Engineer: This site on acetylglutamate kinase from Chromohalobacter salexigens mixes greasy helical surfaces with charged side chains. How does a 69-residue minibinder cover the former without leaving the latter short of partners?

The target is: MSENARDPRLVVEILSEALPYIQRFSGKTVVVKYGGNAMTEDTLIDSFARDMVLMKEVGINPVVVHGGGPQIGELLERLNIESRFVGGMRVTDAETMDVVEMVLGGLVNKSIVNLINRSGGKAIGLTGKDGAQITARQLRVEHQTPEMTAPEIIDIGHVGEVEHIATDLIEMLAARDFIPVIAPIGVDAEGHSYNINADLVAGKVAEALGAEKLMLLTNVAGLMNAEGEVMTGLSTAQVDAMIGDGTIHGGMLPKIRCALEAVKGGVASSHIIDGRVPHATLLEIFTNAGVGTLITDTASDVSPED

The starting binder is: MSREELRRELRRLQRQLMYAEDWEEFKRLAEEYYRTLKEFRESGPSELDKERFAAALAVLYMIFVIEHR

Modelled complex:
């Protein structure tokens, strides 16, 4: 651009035309599941924090749910506590759960809180134990061989699933300009703590809040078809069909189920986005090119190119 | 160009703007985007579409400025 007044006038003109779209999100909740490479690479970490602050500044209520599996593993290793896995889930005895809680509720959670605060925001760190906001029950893992007359329940310890989300604490904090940062730990009626899958917690929190968007940051470009191409928009019916015929399988299936069930539960859209892209959340919200896969209730709510 | 062709062109330009490496490239792409957006507006799209494609450029500009400070 030249040094003349056209550059400033062009910027003002574009912002003036953009403002009505940005304002459509004012007062809306966006739940972001933060994990993977986005939590480990410095430039991505900084980009994420600035984006959360920006969302808040334009009237969006971001709610962050984070993971921390690698960080749990690192501390367990330093403490010489063996990690055991059943079906990809960490067996979590009481000693392991103490470590999980320290890492997720303290180390990882407060690192994210501090980062957002340093970027000019006002973050507050929570677990599901705060106000008993995430009620959990123990996750039951069934195992059955052809020789068995009934399935066997494998006890993997303090690993849970979400029973209920109470939203009053999150809503109160958001109304007072806080950005909630939630570690995926729940509690049962007896006071036992549970480690819960962060995608599942993010999905259930988004459902309970009636969120406009659920955004799941991943280490991949999005959901891919058989040709290896990213599918940019799908209806819940299309996703159901692709699960049923095996198109969607493997390691992404649990994440896609979380995204799918959130939309079925009333979230306006779910997004599986490439967290390796700087500013991925803003790009997905505000651009048509996007950086991932959008899931909505029906194909009629998703344009062929959006 | 038809409305749908203009929509596809705007999306293509958004992808190029996302990965622009310097101000000269960004400026060239943004000017092309703005010309295409004017034509798109004249094709009679919904108010939502007009607002959304304008917001995309604004956000892409803001991201570019942040990343190249």
């Amino acid at each position: 651009m030249s040094e003349n007044a056209r550059d400033p006038r062009l910027v003002v003109e574009i912002l003036s035309e953009a403002l009505p779209y940005i304002q459509r999100f004012s007062g809306k909740t966006v739940v972001v599941k933060y994990g993977g490479n986005a939590m480990t690479e410095d430039t991505l970490i900084d980009s994420f924090a600035r984006d959360m602050v920006l969302m808040k500044e334009v009237g969006i209520n971001p709610v962050v749910v984070h993971g921390g599996g690698p960080q749990i593993g690192e501390l367990l290793e330093r403490l010489n506590i063996e990690s055991r896995f059943v079906g990809g889930m960490r067996v979590t005895d009481a000693e392991t759960m103490d470590v999980v809680e320290m890492v997720l509720g303290g180390l990882v959670n407060k690192s994210i809180v501090n980062l957002i605060n340093r970027s000019g925001g006002k973050a507050i760190g929570l677990t599901g134990k705060d106000g008993a906001q995430i009620t959990a029950r123990q996750l039951r893992v069934e195992h059955q061989t052809p020789e068995m007359t009934a399935p066997e329940i494998i006890d993997i310890g303090h690993v849970g699933e979400v029973e209920h989300i109470a939203t009053d604490l999150i809503e109160m904090l958001a109304a007072r300009d806080f950005i909630p940062v939630i570690a995926p730990i729940g509690v049962d009626a007896e006071g036992h703590s549970y480690n819960i899958n962060a995608d599942l917690v993010a999905g259930k929190v988004a459902e309970a809040l009636g969120a406009e968007k659920l955004m799941l940051l991943t280490n991949v470009a999005g959901l891919m078809n058989a040709e290896g191409e990213v599918m940019t928009g799908l209806s819940t019916a299309q996703v159901d069909a692709m699960i049923g015929d095996g198109t969607i399988h493997g390691g992404m299936l649990p994440k896609i189920r979380c995204a799918l069930e959130a939309v079925k539960g009333g979230v306006a859209s779910s997004h599986i986005i490439d967290g390796r892209v700087p500013h991925a959340t803003l790009l997905e919200i505000f651009t048509n090119a996007g950086v991932g896969t959008l899931i909505t209730d029906t194909a009629s709510d998703v344009s062929p190119e959006d | 160009m038809s409305r749908e062709e203009l929509r596809r062109e705007l999306r293509r330009l958004q992808r190029q703007l996302m990965y622009a490496e310097d101000w000269e490239e960004f400026k060239r792409l943004a000017e092309e985007y703005y010309r295409t957006l004017k034509e798109f507006r004249e094709s009679g799209p919904s108010e939502l579409d007009k607002e959304r494609f304008a917001a995309a450029l604004a956000v892409l500009y803001m991201i570019f400025v942040i990343e190249h400070r």

Analyst: All the structures and binding outcomes here come from prediction rather than measurement. The binder's third helix supplies most of the contacts, running from the target's Y21 and R24 to its R50 and H279. Each step is compared with the current lead, initially the starting binder.

Engineer: Is the effect of M62→W + E67→D on affinity positive, negative, or null?

Analyst: Positive, in the prediction, so this becomes the current lead. Both positions lie in the third helix. W62 rests against the target's L54, as methionine does, and its broad ring may bury more nonpolar surface. The shorter D67 keeps the hydrogen bond to the target's H279 but gives up the salt bridge to its R50. Neither replacement can take the credit alone.

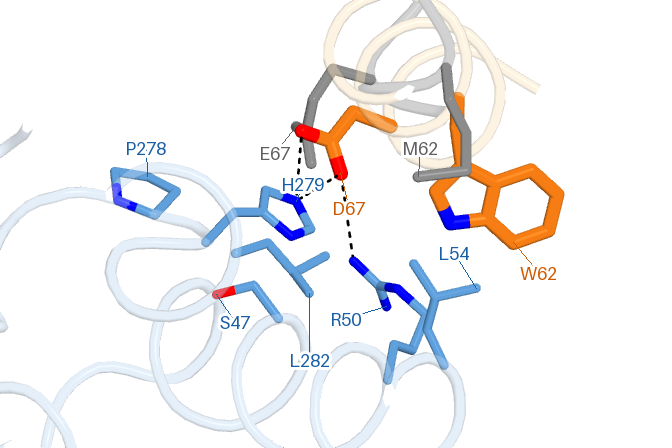
M62→W + E67→D near the target's R50, L54 and H279, with old side chains gray, new ones orange and target residues blue. Each close-up shows one of several predicted models, with close polar atoms joined by dashes; a bond that most other predictions lack is treated as absent in the text.

Engineer: I66→M + R69→Q: good idea or bad idea for binding?

Analyst: Good idea; predicted affinity rises, and both are carried forward. M66, late in the third helix, still packs against the target's R50 and adds a backbone hydrogen bond to it. An unbranched side chain may let the helix end settle more comfortably. Position 69, in the tail, has no lasting contact before or after, though removing its charge could matter.

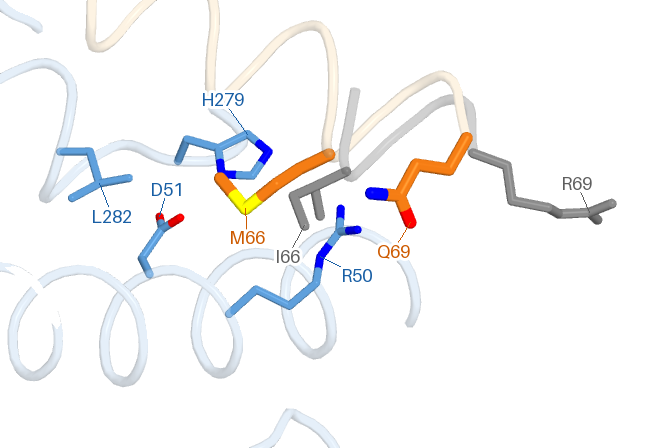
I66→M + R69→Q, with the target's R50, D51 and H279.

Engineer: What does E4→S + V59→M + M66→K do to the strength of the complex?

Analyst: It is predicted to weaken it greatly. In the first helix, S4 gains a hydrogen bond to the target's D306, and in the third, M59 meets the target's F286 as valine does. K66, however, only grazes the target's R50, losing the packing and backbone bond. Repulsion between positive charges is a plausible cause, though crowding by M59 is possible too.

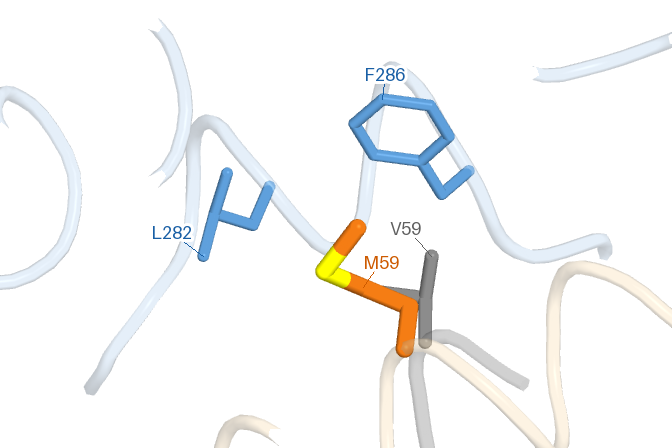
V59→M beside the target's L282 and F286.

Engineer: Which way does M66→W + D67→L move affinity?

Analyst: Sharply down in the prediction, with no reliable bound arrangement. In the current lead, M66 lies against the target's R50, while D67 bonds to its H279 and, in this model, also pairs with R50. Leucine can make neither polar interaction, and tryptophan may be too bulky here.

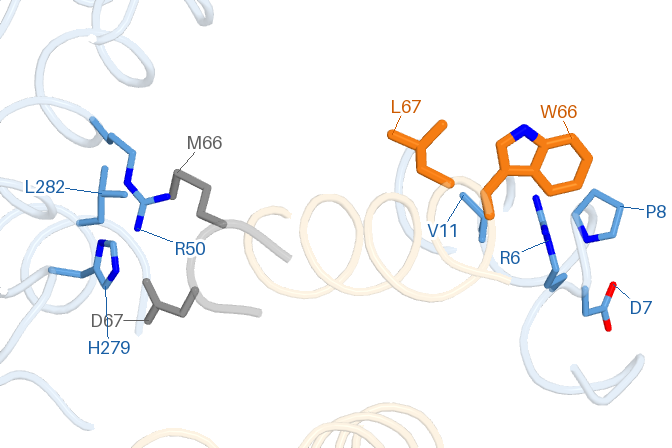
M66→W + D67→L, laid onto the earlier design's pose near the target's R50 and H279.

Engineer: Is L48→D + E51→D a good idea?

Analyst: A bad one; predicted binding falls steeply. Near the start of the third helix, L48 covers the target's Y21 and R24, while D48 offers only a salt bridge to R24. D51 keeps its own bridge to R24 but loses contact with the target's P20. Despite new packing elsewhere on the target's I14, extra charge pairing apparently cannot make up for lost nonpolar cover.

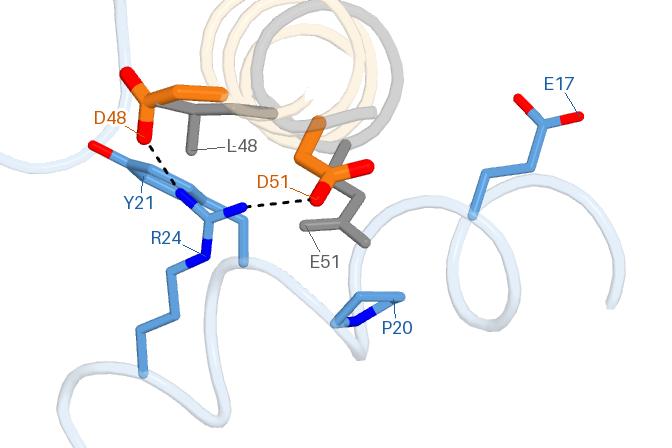
L48→D + E51→D facing the target's P20, Y21 and R24.

Engineer: How does R15→E + L48→K + R52→N affect the complex?

Analyst: The model has it much weaker and cannot place the binder with confidence. In the current lead, first-helix R15 touches the target's A289, and R52 both packs against and hydrogen-bonds to its Y21. Asparagine may be too short for that role, and K48 would put positive charge by the target's R24.

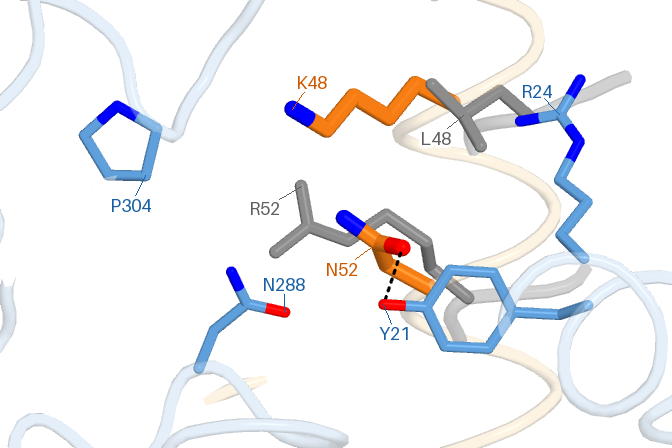
L48→K + R52→N, with the target's Y21 and R24.

Engineer: Positive, negative, or null for Y34→V + E51→I + I63→H?

Analyst: Strongly negative, as predicted, and the binding mode becomes uncertain. Y34, in the second helix, normally covers the target's L10 and I14 and hydrogen-bonds to its E13. Valine cannot make that bond, isoleucine at 51 cannot pair with the target's R24, and H63 brings polarity toward its L282 and L283. Any of these could contribute.

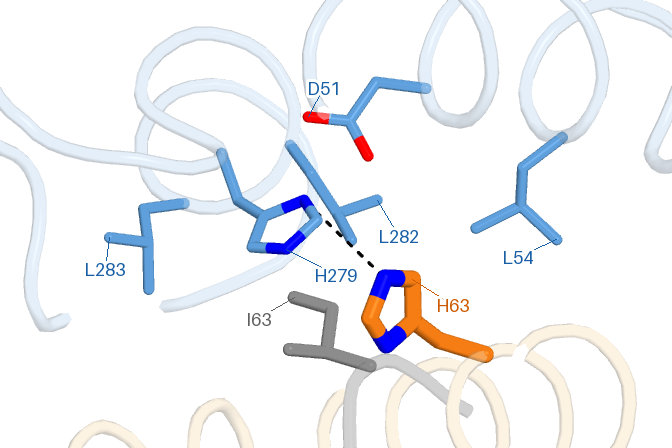
I63→H near the target's H279, L282 and L283.

Engineer: Does E31→D + I63→L help or hurt?

Analyst: Neither, really. Predicted binding holds about steady, and the current lead stays. E31, in the second helix, merely brushes the target's N4, and D31 has no stable contact. L63 loses the target's L282 but retains H279 and L283, suggesting that a similarly sized hydrophobe is tolerated.

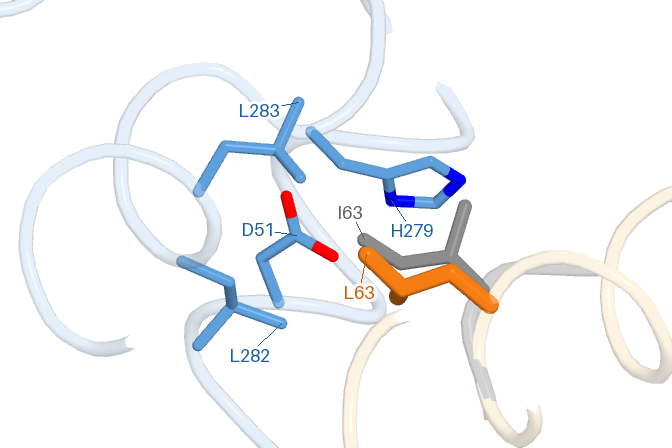
I63→L, with the target's H279, L282 and L283.

Engineer: What happens to the complex with D49→N + E51→R?

Analyst: It is expected to weaken a great deal. Position 49, in the third helix, goes from no steady contact to skimming the target's E305. R51 still touches the target's P20, but loses Y21 and the salt bridge to R24. Reversing the charge beside that arginine is the likelier problem, and a new bridge from the binder's R7 to the target's D306 does not rescue the design.

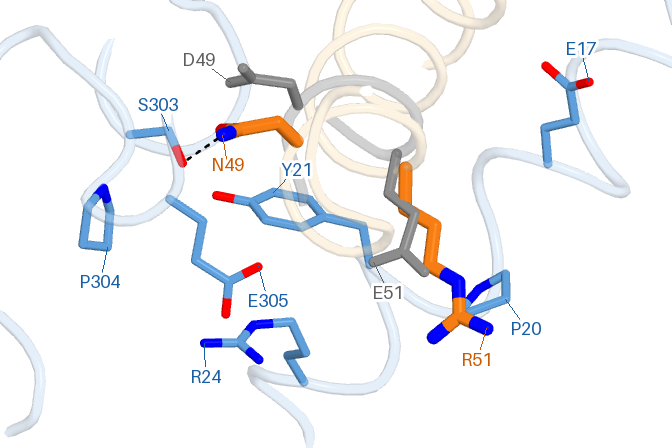
D49→N + E51→R near the target's P20, R24 and E305.

Engineer: What is the effect of A56→S + L60→E on affinity?

Analyst: Negative in the prediction, though short of a collapse. Both sit mid-way along the third helix, against the target's T287. S56 keeps that contact and adds a hydrogen bond to the backbone of the target's N288, while the binder's Q14 shifts away from N288. E60 leaves T287 and hardly reaches the target's L283, probably because a carboxylate suits this largely nonpolar patch poorly.

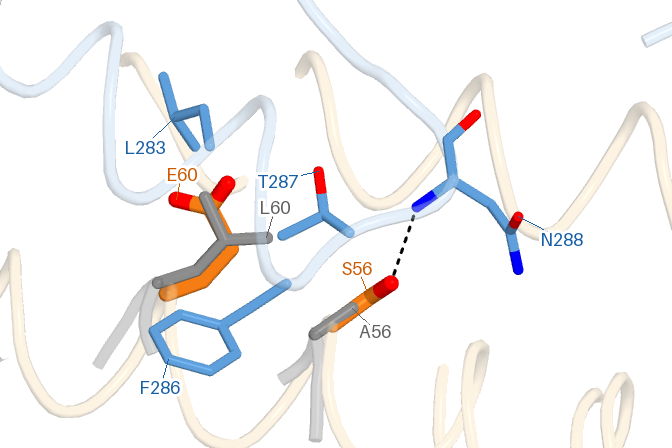
A56→S + L60→E beside the target's L283, T287 and N288.

Engineer: S46→K + L48→K: good idea or bad?

Analyst: Bad; modelled binding drops heavily, with no dependable docking. S46, in the loop before the third helix, has no regular target contact to lose. That points suspicion at K48, which replaces leucine's packing on the target's Y21 and R24 with a charge like R24's own, although the second lysine could add to the harm.

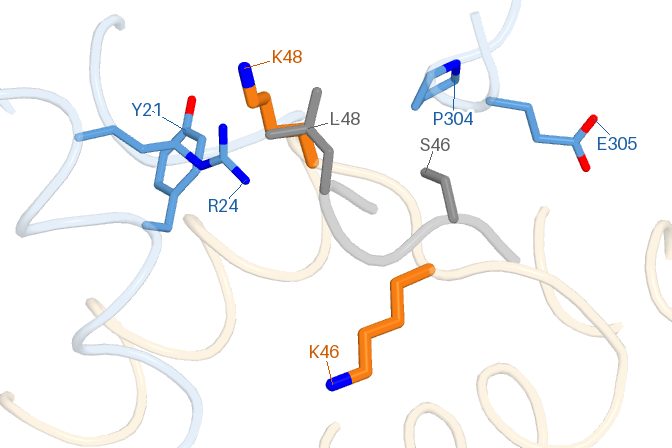
S46→K + L48→K, laid onto the earlier design's pose near the target's Y21 and R24.

Engineer: What does R7→F + R52→L + M66→R do to binding strength?

Analyst: It greatly weakens it in the model, leaving the placement unresolved. The binder's R7, in the first helix, has only a glancing contact with the target's E305. More likely costs are that L52 cannot hydrogen-bond to the target's Y21 and that R66 would face the target's R50, like charge against like.

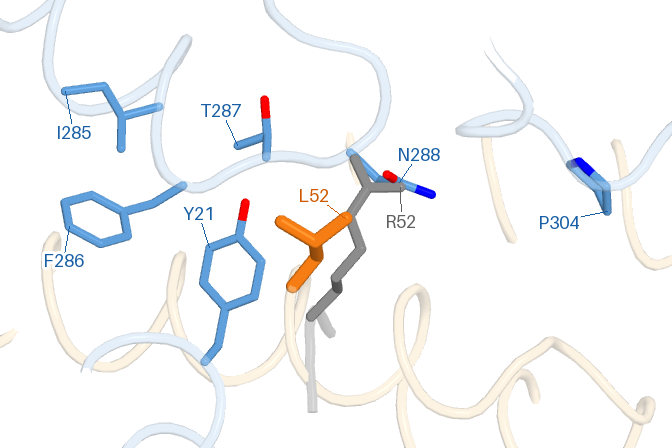
R52→L, with the target's Y21 and N288.

Engineer: And the effect of E51→R + R52→L?

Analyst: Predicted to be very negative, again without a trustworthy pose. Together they remove the means of forming the salt bridge to the target's R24 and the hydrogen bond to its Y21. Each has also appeared in another poor variant, but never alone, so their separate costs are unknown.

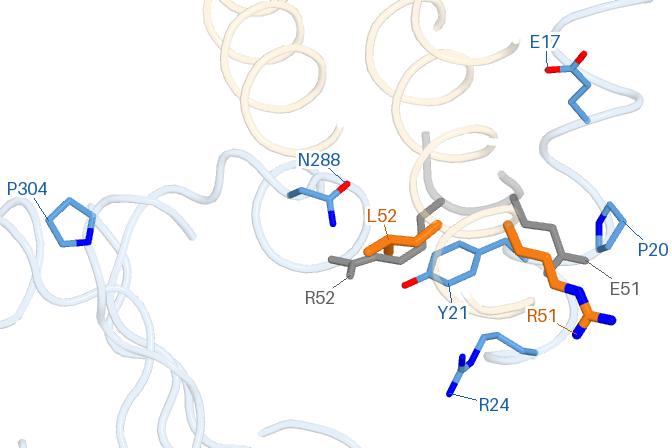
E51→R + R52→L facing the target's P20, Y21 and R24.

Engineer: Is F53→P + L57→I good or bad for binding?

Analyst: Bad; computed affinity falls a long way. P53 loses phenylalanine's contact with the target's N288, and I57 scarcely meets the target's I14, against which leucine packs. Proline also lacks the backbone hydrogen that a helix relies on, so it may distort the binder's main contact helix.

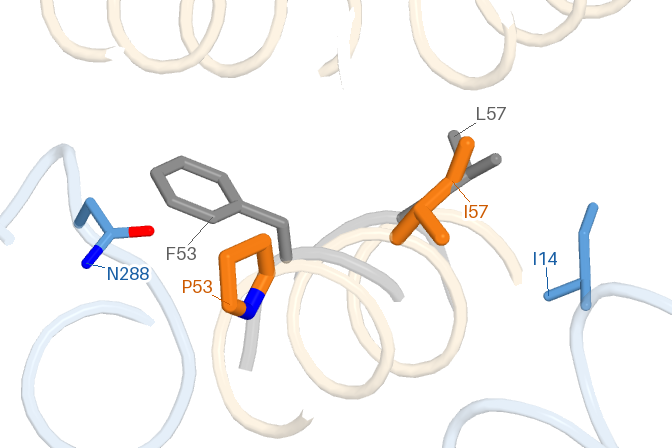
F53→P + L57→I, with the target's I14 and N288.

Engineer: What does Y34→L + K50→Y + L60→Y do to the complex?

Analyst: It strengthens it in the prediction, and all three are kept. In the third helix, Y50 hydrogen-bonds to the target's E17 where lysine has no steady partner, and Y60 extends the packing from the target's T287 to its L283. L34 still touches the target's E13 but loses the hydrogen bond and the contacts with L10 and I14. Meanwhile the binder's W23 and K27 pick up L10, K27 pairs with the target's D7, and the binder's R11 and Q14 let go of N288. The gain may come from this wider rearrangement as much as from any one replacement.

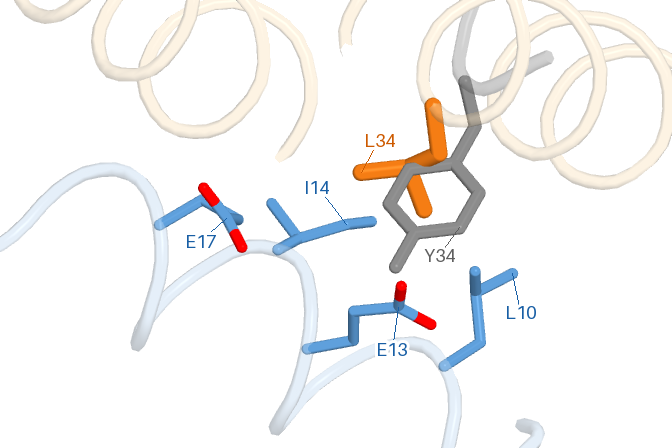
Y34→L near the target's L10, E13, I14 and E17.

Engineer: Which design is best overall?

Analyst: That one, which has a confidently modelled interface and is predicted to bind far better than the start. It carries Y34→L + K50→Y + L60→Y + M62→W + I66→M + E67→D + R69→Q.

Its sequence is: MSREELRRELRRLQRQLMYAEDWEEFKRLAEEYLRTLKEFRESGPSELDYERFAAALAVYYWIFVMDHQ

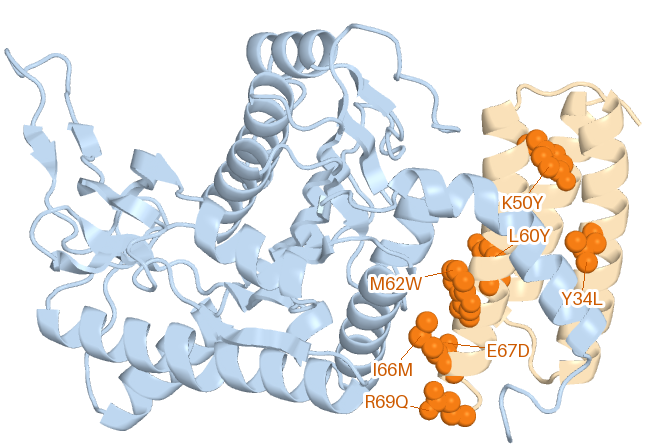
The whole final complex, with the target pale blue, the binder pale orange and side chains that differ from the start as orange spheres.

Engineer: So what does this target want from a binder?

Analyst: The predictions favor an unbroken third helix with a nonpolar middle, though the replacements come in groups, so individual preferences are inferences. The binder's L57 meets the target's I14, V59 its F286, and Y60 its L283 and T287. W62 ends up against the target's L15, I22, L54 and V58, and position 63 accepts isoleucine or leucine.

At one end, the predictions favor the binder's L48, E51 and R52 around the target's Y21 and R24, combining packing with a salt bridge, and Y50 bonding to the target's E17. At the other, they favor flexible, uncharged M66 against the target's R50 and a hydrogen-bond acceptor such as D67 for its H279. They disfavor designs with positive charge at binder positions 48, 51 or 66, an acid at 48 or 60, or proline within this helix, even when new polar contacts form elsewhere.